# Minibinder design against a strand-and-loop surface of desulfoferrodoxin

This site on Clostridium desulfoferrodoxin poses a mixed chemical problem. Its strands and an adjoining loop expose backbone groups that need hydrogen-bond partners, while leucine, valine, methionine and tryptophan side chains offer nonpolar surface with charged residues nearby. A binder has to cover that surface and compensate any polar group it takes away from water.

The target sequence is: MNNDLSIYVSKNSGTAVLLLQGNGTDLTCGSEPMAKIVANTTDAAQEKHVPHITKNGNNIDVSVGSVEHPMTPEHFIEWIILVSGDRLEMAKLTPDMKPRAQFHNVTSGTVYAYCNLHSLWKADI

The starting design, a 76-residue minibinder, is: NDIAVVYFEQREDGRPYRFIVIFRSEGRDWSYVRFRVPVNGRTRYLVVRFRFDDDGDPEAYAYARDADDDDDDDDD

Here is the predicted structure of the unmutated complex.
Amino acid sequence: MNNDLSIYVSKNSGTAVLLLQGNGTDLTCGSEPMAKIVANTTDAAQEKHVPHITKNGNNIDVSVGSVEHPMTPEHFIEWIILVSGDRLEMAKLTPDMKPRAQFHNVTSGTVYAYCNLHSLWKADI
Amino acid sequence: NDIAVVYFEQREDGRPYRFIVIFRSEGRDWSYVRFRVPVNGRTRYLVVRFRFDDDGDPEAYAYARDADDDDDDDDD
């Protein structure tokens, strides 16, 4: 059962907080109030943003999304993160990369992807 | 630039907090995030300080404080 998960972002620094559990409010980064965003709530193309997850042996291949997202300096997927129990892995991306990641030896969990224009998206494995 | 992803588990006033802080390299100065946690009768914060150290490795730690604590002294 999914709990509501939120990300808070500092637009000045790019610092983010993903609050997985707990009831914190008034988040700031330094003196800057952080903006709350919630995965899968932006009105944008779901096919280009929701992580598309394919099993590949004992691994998963992730593409963002089932239709490939743009990767330009102005519009790109900044990172892909796997959260699986205590395990946390990140693929950091730049505009000259494809919006893809592979995570090894994983059977369950949640994959998050962040678009600099269209915010946070997730899919369960 | 480097990106760090750090996972925290904290407990405040019997309430669990699980969260991830994602930060980019902005030099070696300490930065922080802070959020208010509910406690009857006072304003209490959970604070995470973070940076990249001299070797380029991320450092981060969390602590809690009341708003009326002396928050400028004893920085690490």
């Amino acid at each position: 059962m999914n709990n509501d998960l939120s990300i808070y972002v500092s637009k000045n620094s790019g610092t983010a907080v993903l609050l997985l559990q707990g009831n914190g409010t008034d988040l700031t980064c330094g003196s800057e109030p952080m903006a709350k965003i919630v995965a899968n709530t932006t009105d944008a193309a779901q096919e280009k943003h929701v992580p598309h997850i394919t099993k590949n042996g004992n691994n998963i291949d992730v593409s963002v999304g089932s239709v490939e997202h743009p990767m330009t300096p102005e519009h790109f997927i900044e990172w892909i993160i796997l959260v699986s129990g205590d395990r946390l892995e990140m693929a950091k991306l730049t505009p000259d990369m494809k919006p893809r990641a592979q995570f090894h030896n994983v059977t369950s969990g949640t994959v998050y992807a962040y678009c600099n224009l269209h915010s946070l998206w997730k899919a369960d494995i | 630039n480097d990106i760090a992803v750090v996972y925290f588990e904290q407990r405040e006033d019997g309430r669990p907090y699980r969260f991830i802080v994602i930060f980019r390299s902005e030099g070696r100065d300490w930065s922080y995030v802070r959020f208010r946690v509910p406690v009857n009768g006072r304003t209490r914060y959970l604070v995470v300080r973070f940076r990249f150290d001299d070797d380029g490795d991320p450092e981060a730690y969390a602590y809690a404080r009341d708003a009326d604590d002396d928050d400028d002294d004893d920085d690490d």

All structures and binding effects described here are computed, and none has been tested by experiment.

At the start, the binder's second strand pairs with the target backbone between Ala16 and Gln21, and its third follows the target loop from Thr25 to Gly30. Its first strand lies against target residues including Leu88, Met90 and Lys92. Each mutant is built on and compared with the working design, meaning the best design so far, and its mutations are carried forward only where stated.

## F19L and R24V

Binder Phe19 rests against target Leu19, and binder Arg24 forms a salt bridge with target Glu78. Together, F19L and R24V produce far looser predicted binding than the starting design. The mutant cannot be placed reliably on the target. A smaller nonpolar contact and a missing charge pair are both plausible causes, and this mutant cannot separate them.

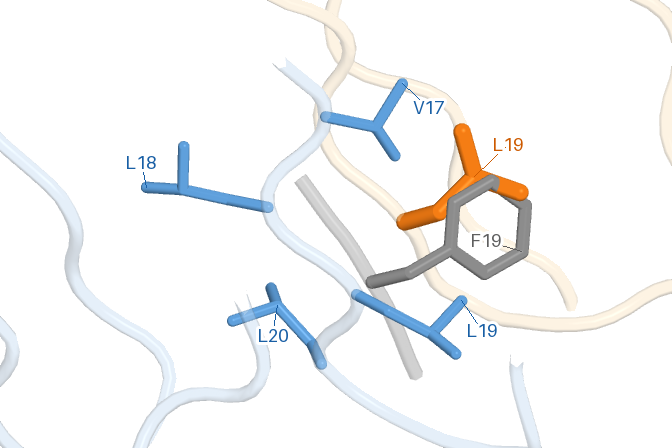
F19L is shown near target Val17 to Leu20, with the old side chain gray, the new one orange and target residues blue. Only one of the repeated predictions is pictured each time, with dashes for its possible hydrogen bonds; the text counts only contacts that most of the models share.

## P16V

Binder Pro16, in the second strand, sits against target Gln21. With P16V, predicted binding is essentially unaffected. Valine only grazes target Gln21 and Gly22, which suggests that neither the proline ring nor its closer contact contributes much. The working design keeps proline.

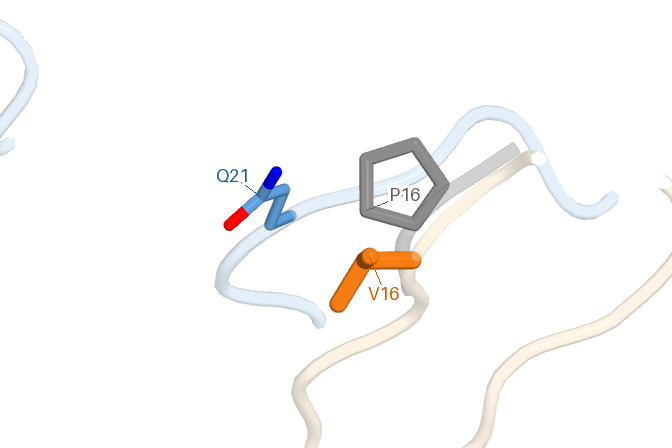
P16V is shown beside target Gln21.

## I20P

Binder Ile20 makes a backbone hydrogen bond with target Leu18 and nestles among target Leu18, Leu20 and Leu88. Carrying I20P, the design is expected to bind far more weakly than the working design. No dependable bound arrangement emerges. Proline lacks an amide hydrogen and fits poorly within a strand, so it probably disrupts the backbone pairing along with the side-chain fit.

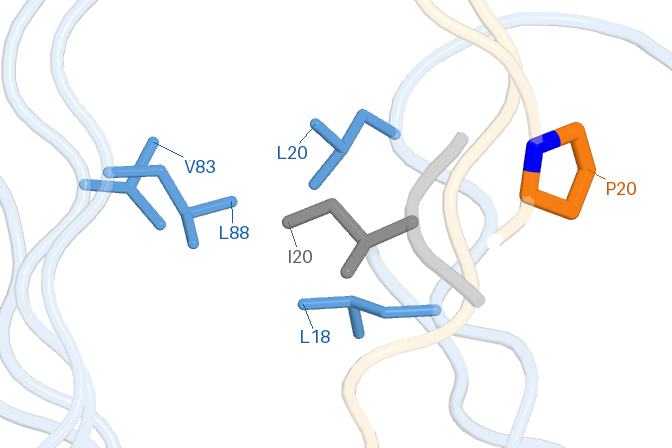
The I20P mutant is laid onto the working design's pose, near target Leu18, Leu20, Val83 and Leu88.

## F19A and I20R

Binder Phe19 and Ile20 between them cover target Leu18, Leu19, Leu20 and Leu88. In this binder, F19A with I20R sharply reduces predicted binding, and the mutant's position on the target is uncertain. Alanine removes most of one nonpolar side chain, while arginine would bring a charge among leucines. Either could account for the loss.

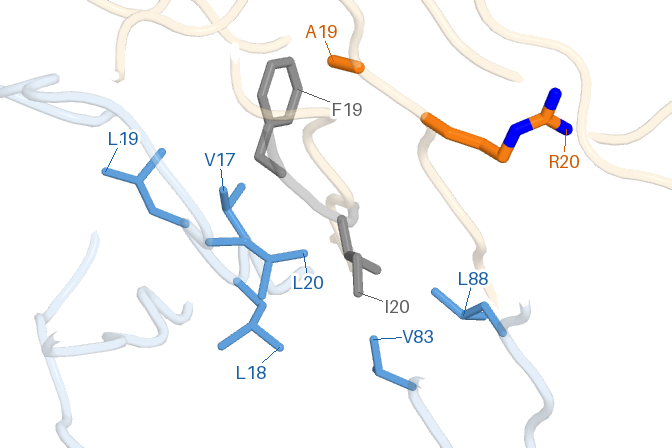
F19A and I20R are overlaid on the working design's pose, with target Val17 to Leu20, Val83 and Leu88.

## F19N and R34F

Binder Phe19 contacts target Leu19, while binder Arg34 pairs through its backbone with target Thr28. The mutant with F19N and R34F is predicted to bind far less strongly than the working design, and it yields no trustworthy complex. Polar asparagine is likely a poor partner for leucine, although the aromatic ring at binder position 34 may also contribute. The starting design remains the working design.

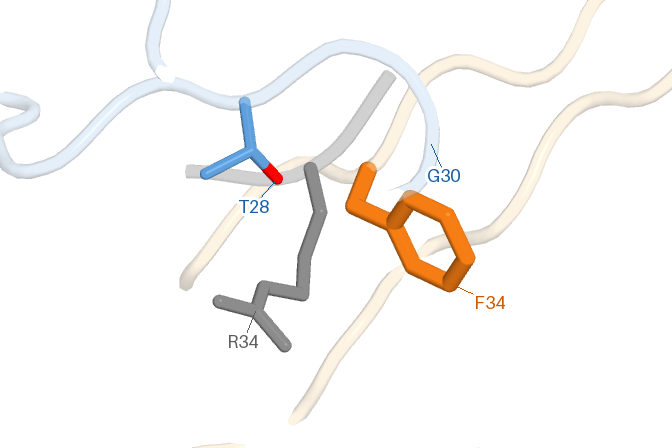
R34F is shown near target Thr28 and Gly30, with the mutant laid onto the working design's pose.

## I3L

Binder Ile3, in the first strand, leans on target Lys92. Compared with the working design, I3L produces tighter predicted binding. The backbone of Leu3 now hydrogen-bonds to that lysine, and binder Val5 gains contact with it too. Leucine branches one carbon farther from the backbone than isoleucine, which may let the strand settle more comfortably against the target. I3L joins the working design.

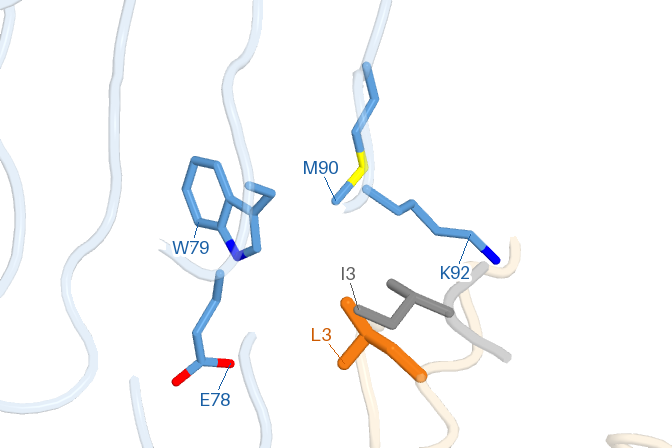
I3L is shown with target Glu78, Trp79, Met90 and Lys92.

## Y32P

Binder Tyr32 lies against target Gly30, and their backbones share a hydrogen bond. The prediction for Y32P is much poorer binding. Pro32 keeps no consistent contact with the target, and the binder adopts a different pose. As at binder position 20, proline probably interferes with backbone pairing, though removal of the tyrosine ring may also matter.

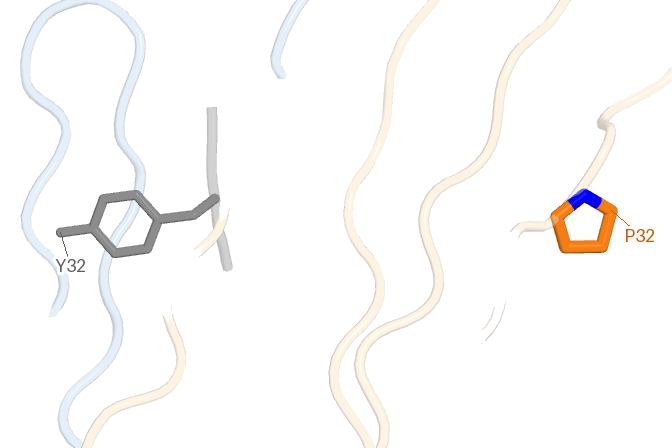
Y32P is shown with the old binder laid onto the new pose, where no target residue is near enough to draw.

## V5Y and Y17E

Binder Val5 touches target Met90 and Lys92, and binder Tyr17 covers target Gly22 and Asn23. Carrying V5Y and Y17E, the design is expected to be a far weaker binder than the working design.

The new contacts do not explain this. Tyr5 meets target Leu88 and Met90, while Glu17 keeps the old contacts and hydrogen-bonds to the backbone of target Asn23 and Gly24. Binder Leu3 also reaches target Met90, and binder Arg18 gains a salt bridge with target Asp86. Crowding by tyrosine or the cost of stripping water from glutamate might outweigh these additions.

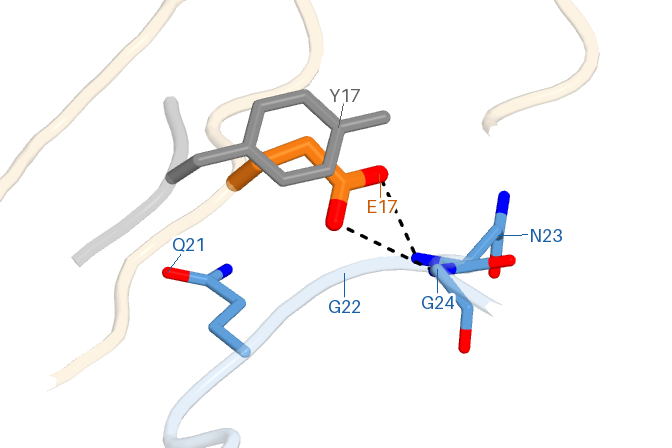
Y17E is shown beside target Gln21 to Gly24.

## F19L and F35N

Binder Phe19 meets target Leu19, and binder Phe35 lies over target Gly24 and Leu27. Here, F19L with F35N greatly reduces predicted binding. The new leucine touches target Val17 and Leu19, while the asparagine contacts target Leu27 and hydrogen-bonds to the backbone of target Asn23.

Elsewhere, binder Ile22 and Phe50 lose contact with target Ala16 and Thr15, respectively, and binder Arg36 loses its backbone bond to target Thr25. Replacing both rings seems to loosen the interface well beyond the mutated positions.

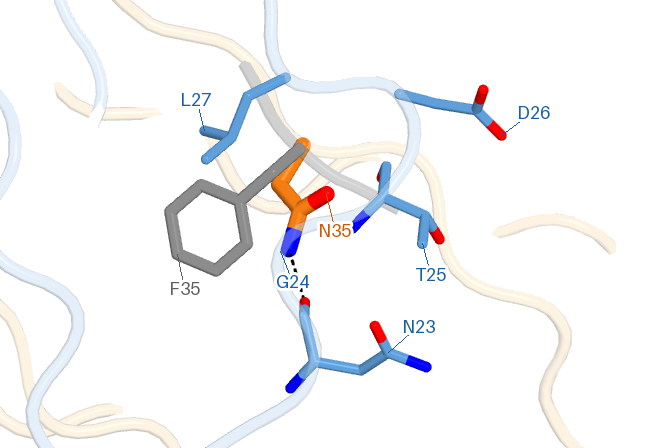
F35N is shown along the target loop from Asn23 to Leu27.

## E26H and R36T

Binder Glu26, in a loop, only brushes target Ser13. Binder Arg36 pairs with the backbone of target Thr25 and lies against target Asp26, forming a salt bridge. In the model, the mutant with E26H and R36T binds less strongly than the working design.

His26 of the binder contacts target Ser13 and bonds to its backbone. Thr36 keeps and adds to the hydrogen bonding with target Thr25, but the salt bridge is gone. Binder Phe35 trades target Gly24 for Val17, and binder Val5 leaves target Lys92. The missing charge pair is a plausible cause, though neither mutation is tested alone.

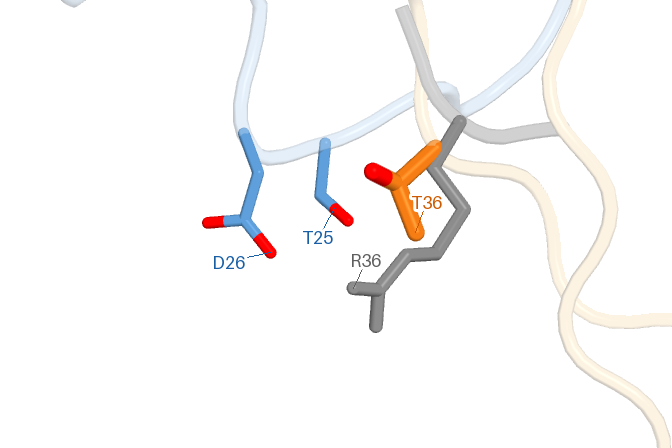
R36T is shown with target Thr25 and Asp26.

## F35M

Binder Phe35, in the third strand, contacts target Gly24 and Leu27. Against the working design, F35M produces roughly equivalent predicted binding. Flexible methionine keeps both contacts and also reaches target Leu19, but binder Val5 loses target Lys92 and binder Phe50 loses target Thr15. The gain and losses may cancel, and the working design is unchanged.

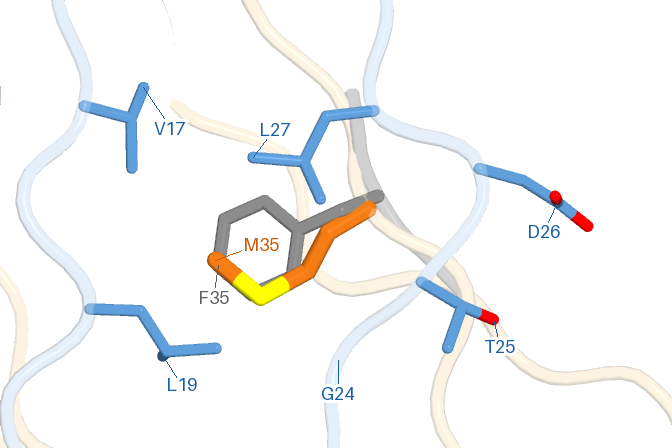
F35M is shown with target Val17, Leu19 and Gly24 to Leu27.

## I20T and R36G

Binder Ile20 sits among target Leu18, Leu20 and Leu88, and binder Arg36 forms a salt bridge with target Asp26. Both also pair with target backbone. The computed result for I20T with R36G is much poorer binding, with no reliable placement on the target. Threonine would put a hydroxyl among leucines, while glycine removes the charge and makes the strand more flexible. The two paired strands may therefore be weakened at once.

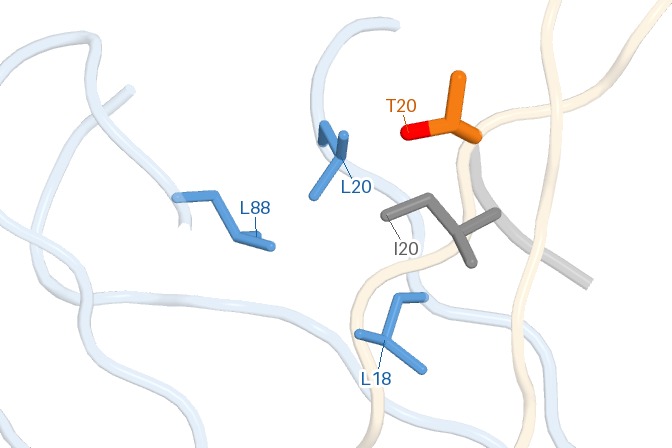
I20T is shown near target Leu18, Leu20 and Leu88, with the mutant laid onto the working design's pose.

## V5S and F35M

Binder Val5 rests on target Met90 and Lys92, and binder Phe35 on target Gly24 and Leu27. Carrying V5S and F35M, the design is predicted to be a stronger binder than the working design. Ser5 stays against target Met90 and hydrogen-bonds to target Lys92, while binder Leu3 gives up its backbone bond to that lysine. Met35 again adds contact with target Leu19.

Because F35M alone makes little difference on the same background, the gain probably comes from serine, by itself or in concert with methionine. Its small side chain and hydroxyl appear to suit the lysine's charged tip. Both mutations join I3L in the working design.

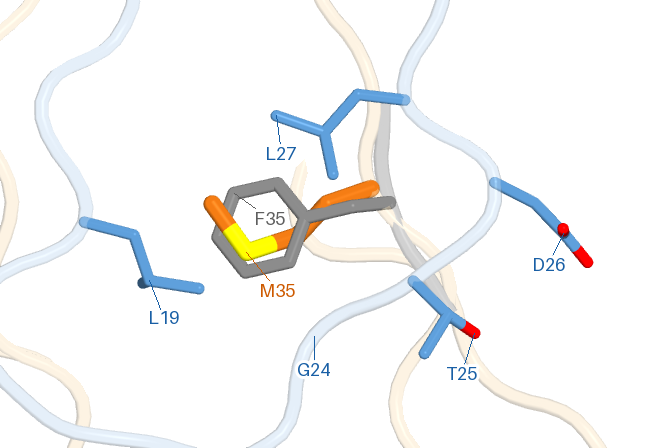
F35M is shown with target Leu19 and Gly24 to Leu27.

## R24E

Binder Arg24 lies against target Phe76 and forms a salt bridge with target Glu78. In this binder, R24E reduces predicted binding. The new glutamate puts a negative charge close to target Glu78, and binder Ser5 loses its hydrogen bond to target Lys92. Exchanging attraction for repulsion is the simplest explanation.

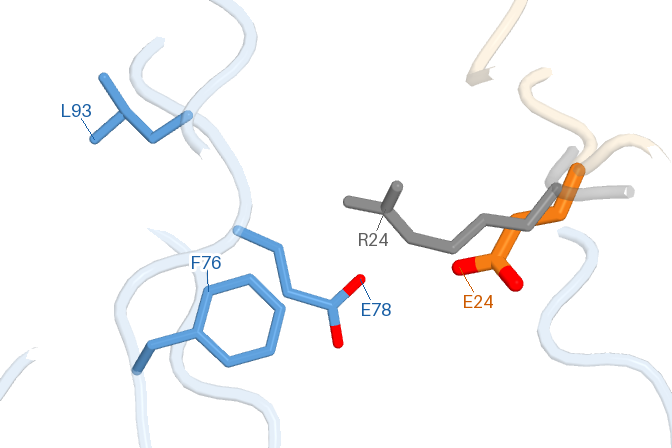
R24E is shown with target Phe76, Glu78 and Leu93.

## Y17A and P38S

Binder Tyr17 covers target Gly22 and Asn23 and hydrogen-bonds to the latter, which binder Pro38 also touches. The mutant with Y17A and P38S is modelled as binding far less strongly than the working design. Its bound position is too uncertain to assign contacts. The two original residues may jointly brace this part of the target loop, but their separate contributions are unknown.

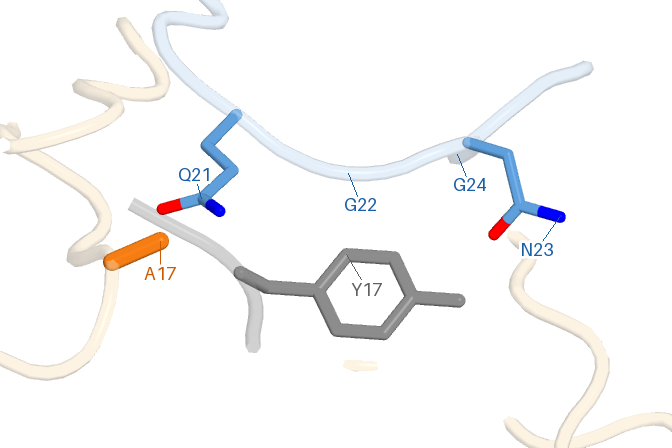
Y17A is shown near target Gln21 to Gly24, with the mutant overlaid on the working design's pose.

## V33I

Binder Val33 fits against target Val17 and Cys29. Compared with the working design, V33I gives about the same predicted binding. Isoleucine preserves those contacts and extends to target Met34. There seems to be room for the extra carbon but little benefit from it, so valine stays.

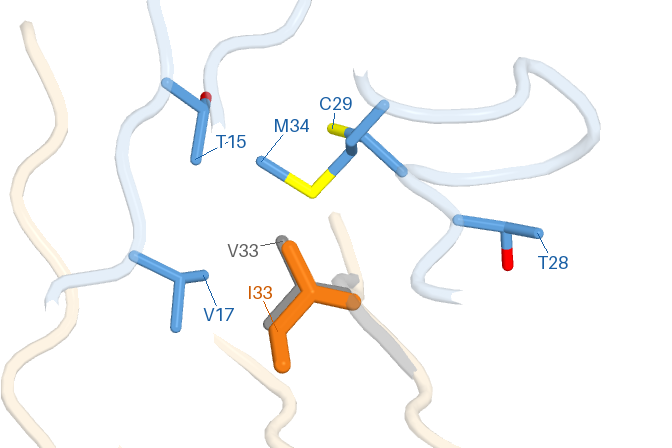
V33I is shown with target Thr15, Val17, Thr28, Cys29 and Met34.

## R34K

Binder Arg34 engages target Thr28 through a hydrogen bond between their backbones. R34K leaves predicted binding essentially unaffected. Lysine retains that bond and the positive charge, so the swap probably changes little that the target encounters. The working design keeps arginine.

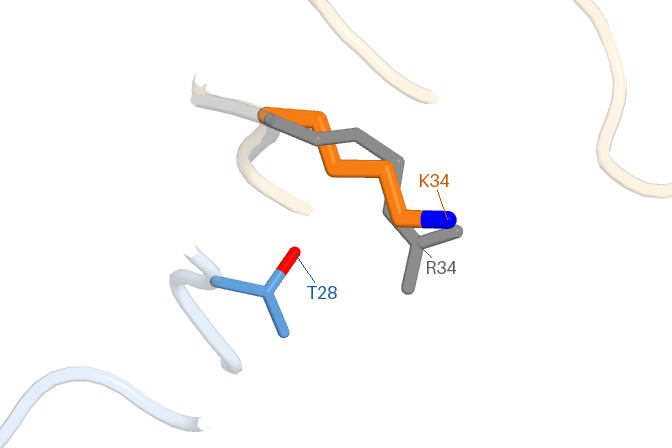
R34K is shown beside target Thr28.

## A4D and M35F

Binder Ala4 has only glancing contact with target Lys92, while binder Met35 touches target Leu19, Gly24 and Leu27. Carrying A4D and M35F, the design is expected to bind more weakly than the working design. Asp4 finds no lasting target partner despite the nearby lysine, and Phe35 does not reach target Leu19. Binder Leu3 gains target Met90, but binder Ser5 and Tyr17 lose their hydrogen bonds to target Lys92 and Asn23.

The earlier similarity of phenylalanine and methionine casts suspicion on aspartate, although methionine may matter more once Ser5 is present.

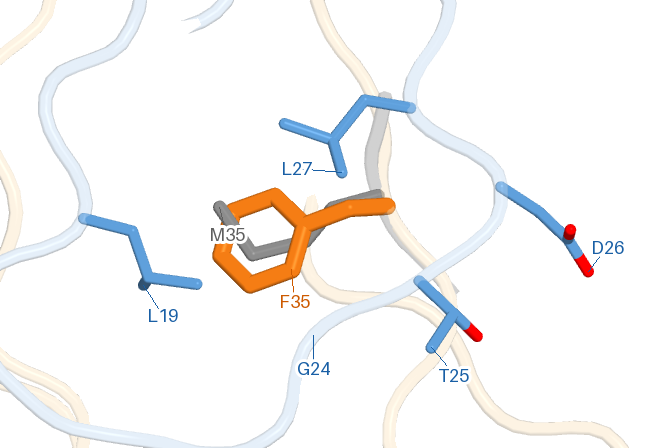
M35F is shown with target Leu19 and Gly24 to Leu27.

## The design with I3L, V5S and F35M

The best design overall carries I3L, V5S and F35M. It is predicted to bind far better than the starting design, and its interface is modelled with confidence.

Its sequence is: NDLASVYFEQREDGRPYRFIVIFRSEGRDWSYVRMRVPVNGRTRYLVVRFRFDDDGDPEAYAYARDADDDDDDDDD

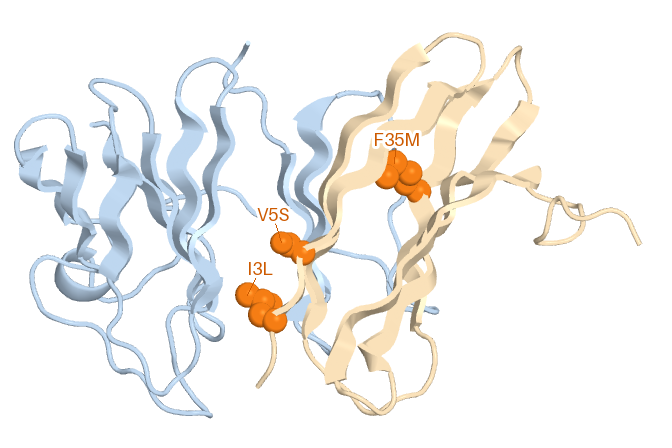
The final complex is shown with the target pale blue, the binder pale orange and the side chains that differ from the start as orange spheres.

## What this target wants from a binder

The predictions favor backbone pairing along two binder strands. Binder Arg18, Ile20 and Ile22 pair with the target between Ala16 and Gln21, while binder Tyr32, Arg34 and Arg36 pair with target Gly30, Thr28 and Thr25.

Around that framework, they favor nonpolar side chains. Binder Phe19 and Ile20 cover the target's leucines, and binder Ile22, which is never varied, reaches target Trp79 and Met90. Binder position 33 accepts valine or isoleucine, and position 35 takes methionine or, at least alongside Val5, phenylalanine. Valine at binder position 16 and lysine at 34 are also tolerated.

The favored polar side chains have specific partners: binder Ser5 with target Lys92, assisted by packing from binder Leu3; binder Tyr17 with target Asn23; and binder Arg24 and Arg36 with target Glu78 and Asp26. The evidence for binder Tyr17, Phe19 and Arg36 comes only from double mutants and is less certain.

The predictions argue most directly against proline at binder positions 20 and 32 and a negative charge at 24. More tentatively, they discourage small or polar replacements at 19, 20 and 35, a bulky ring at 5, and acidic residues at 4 and 17.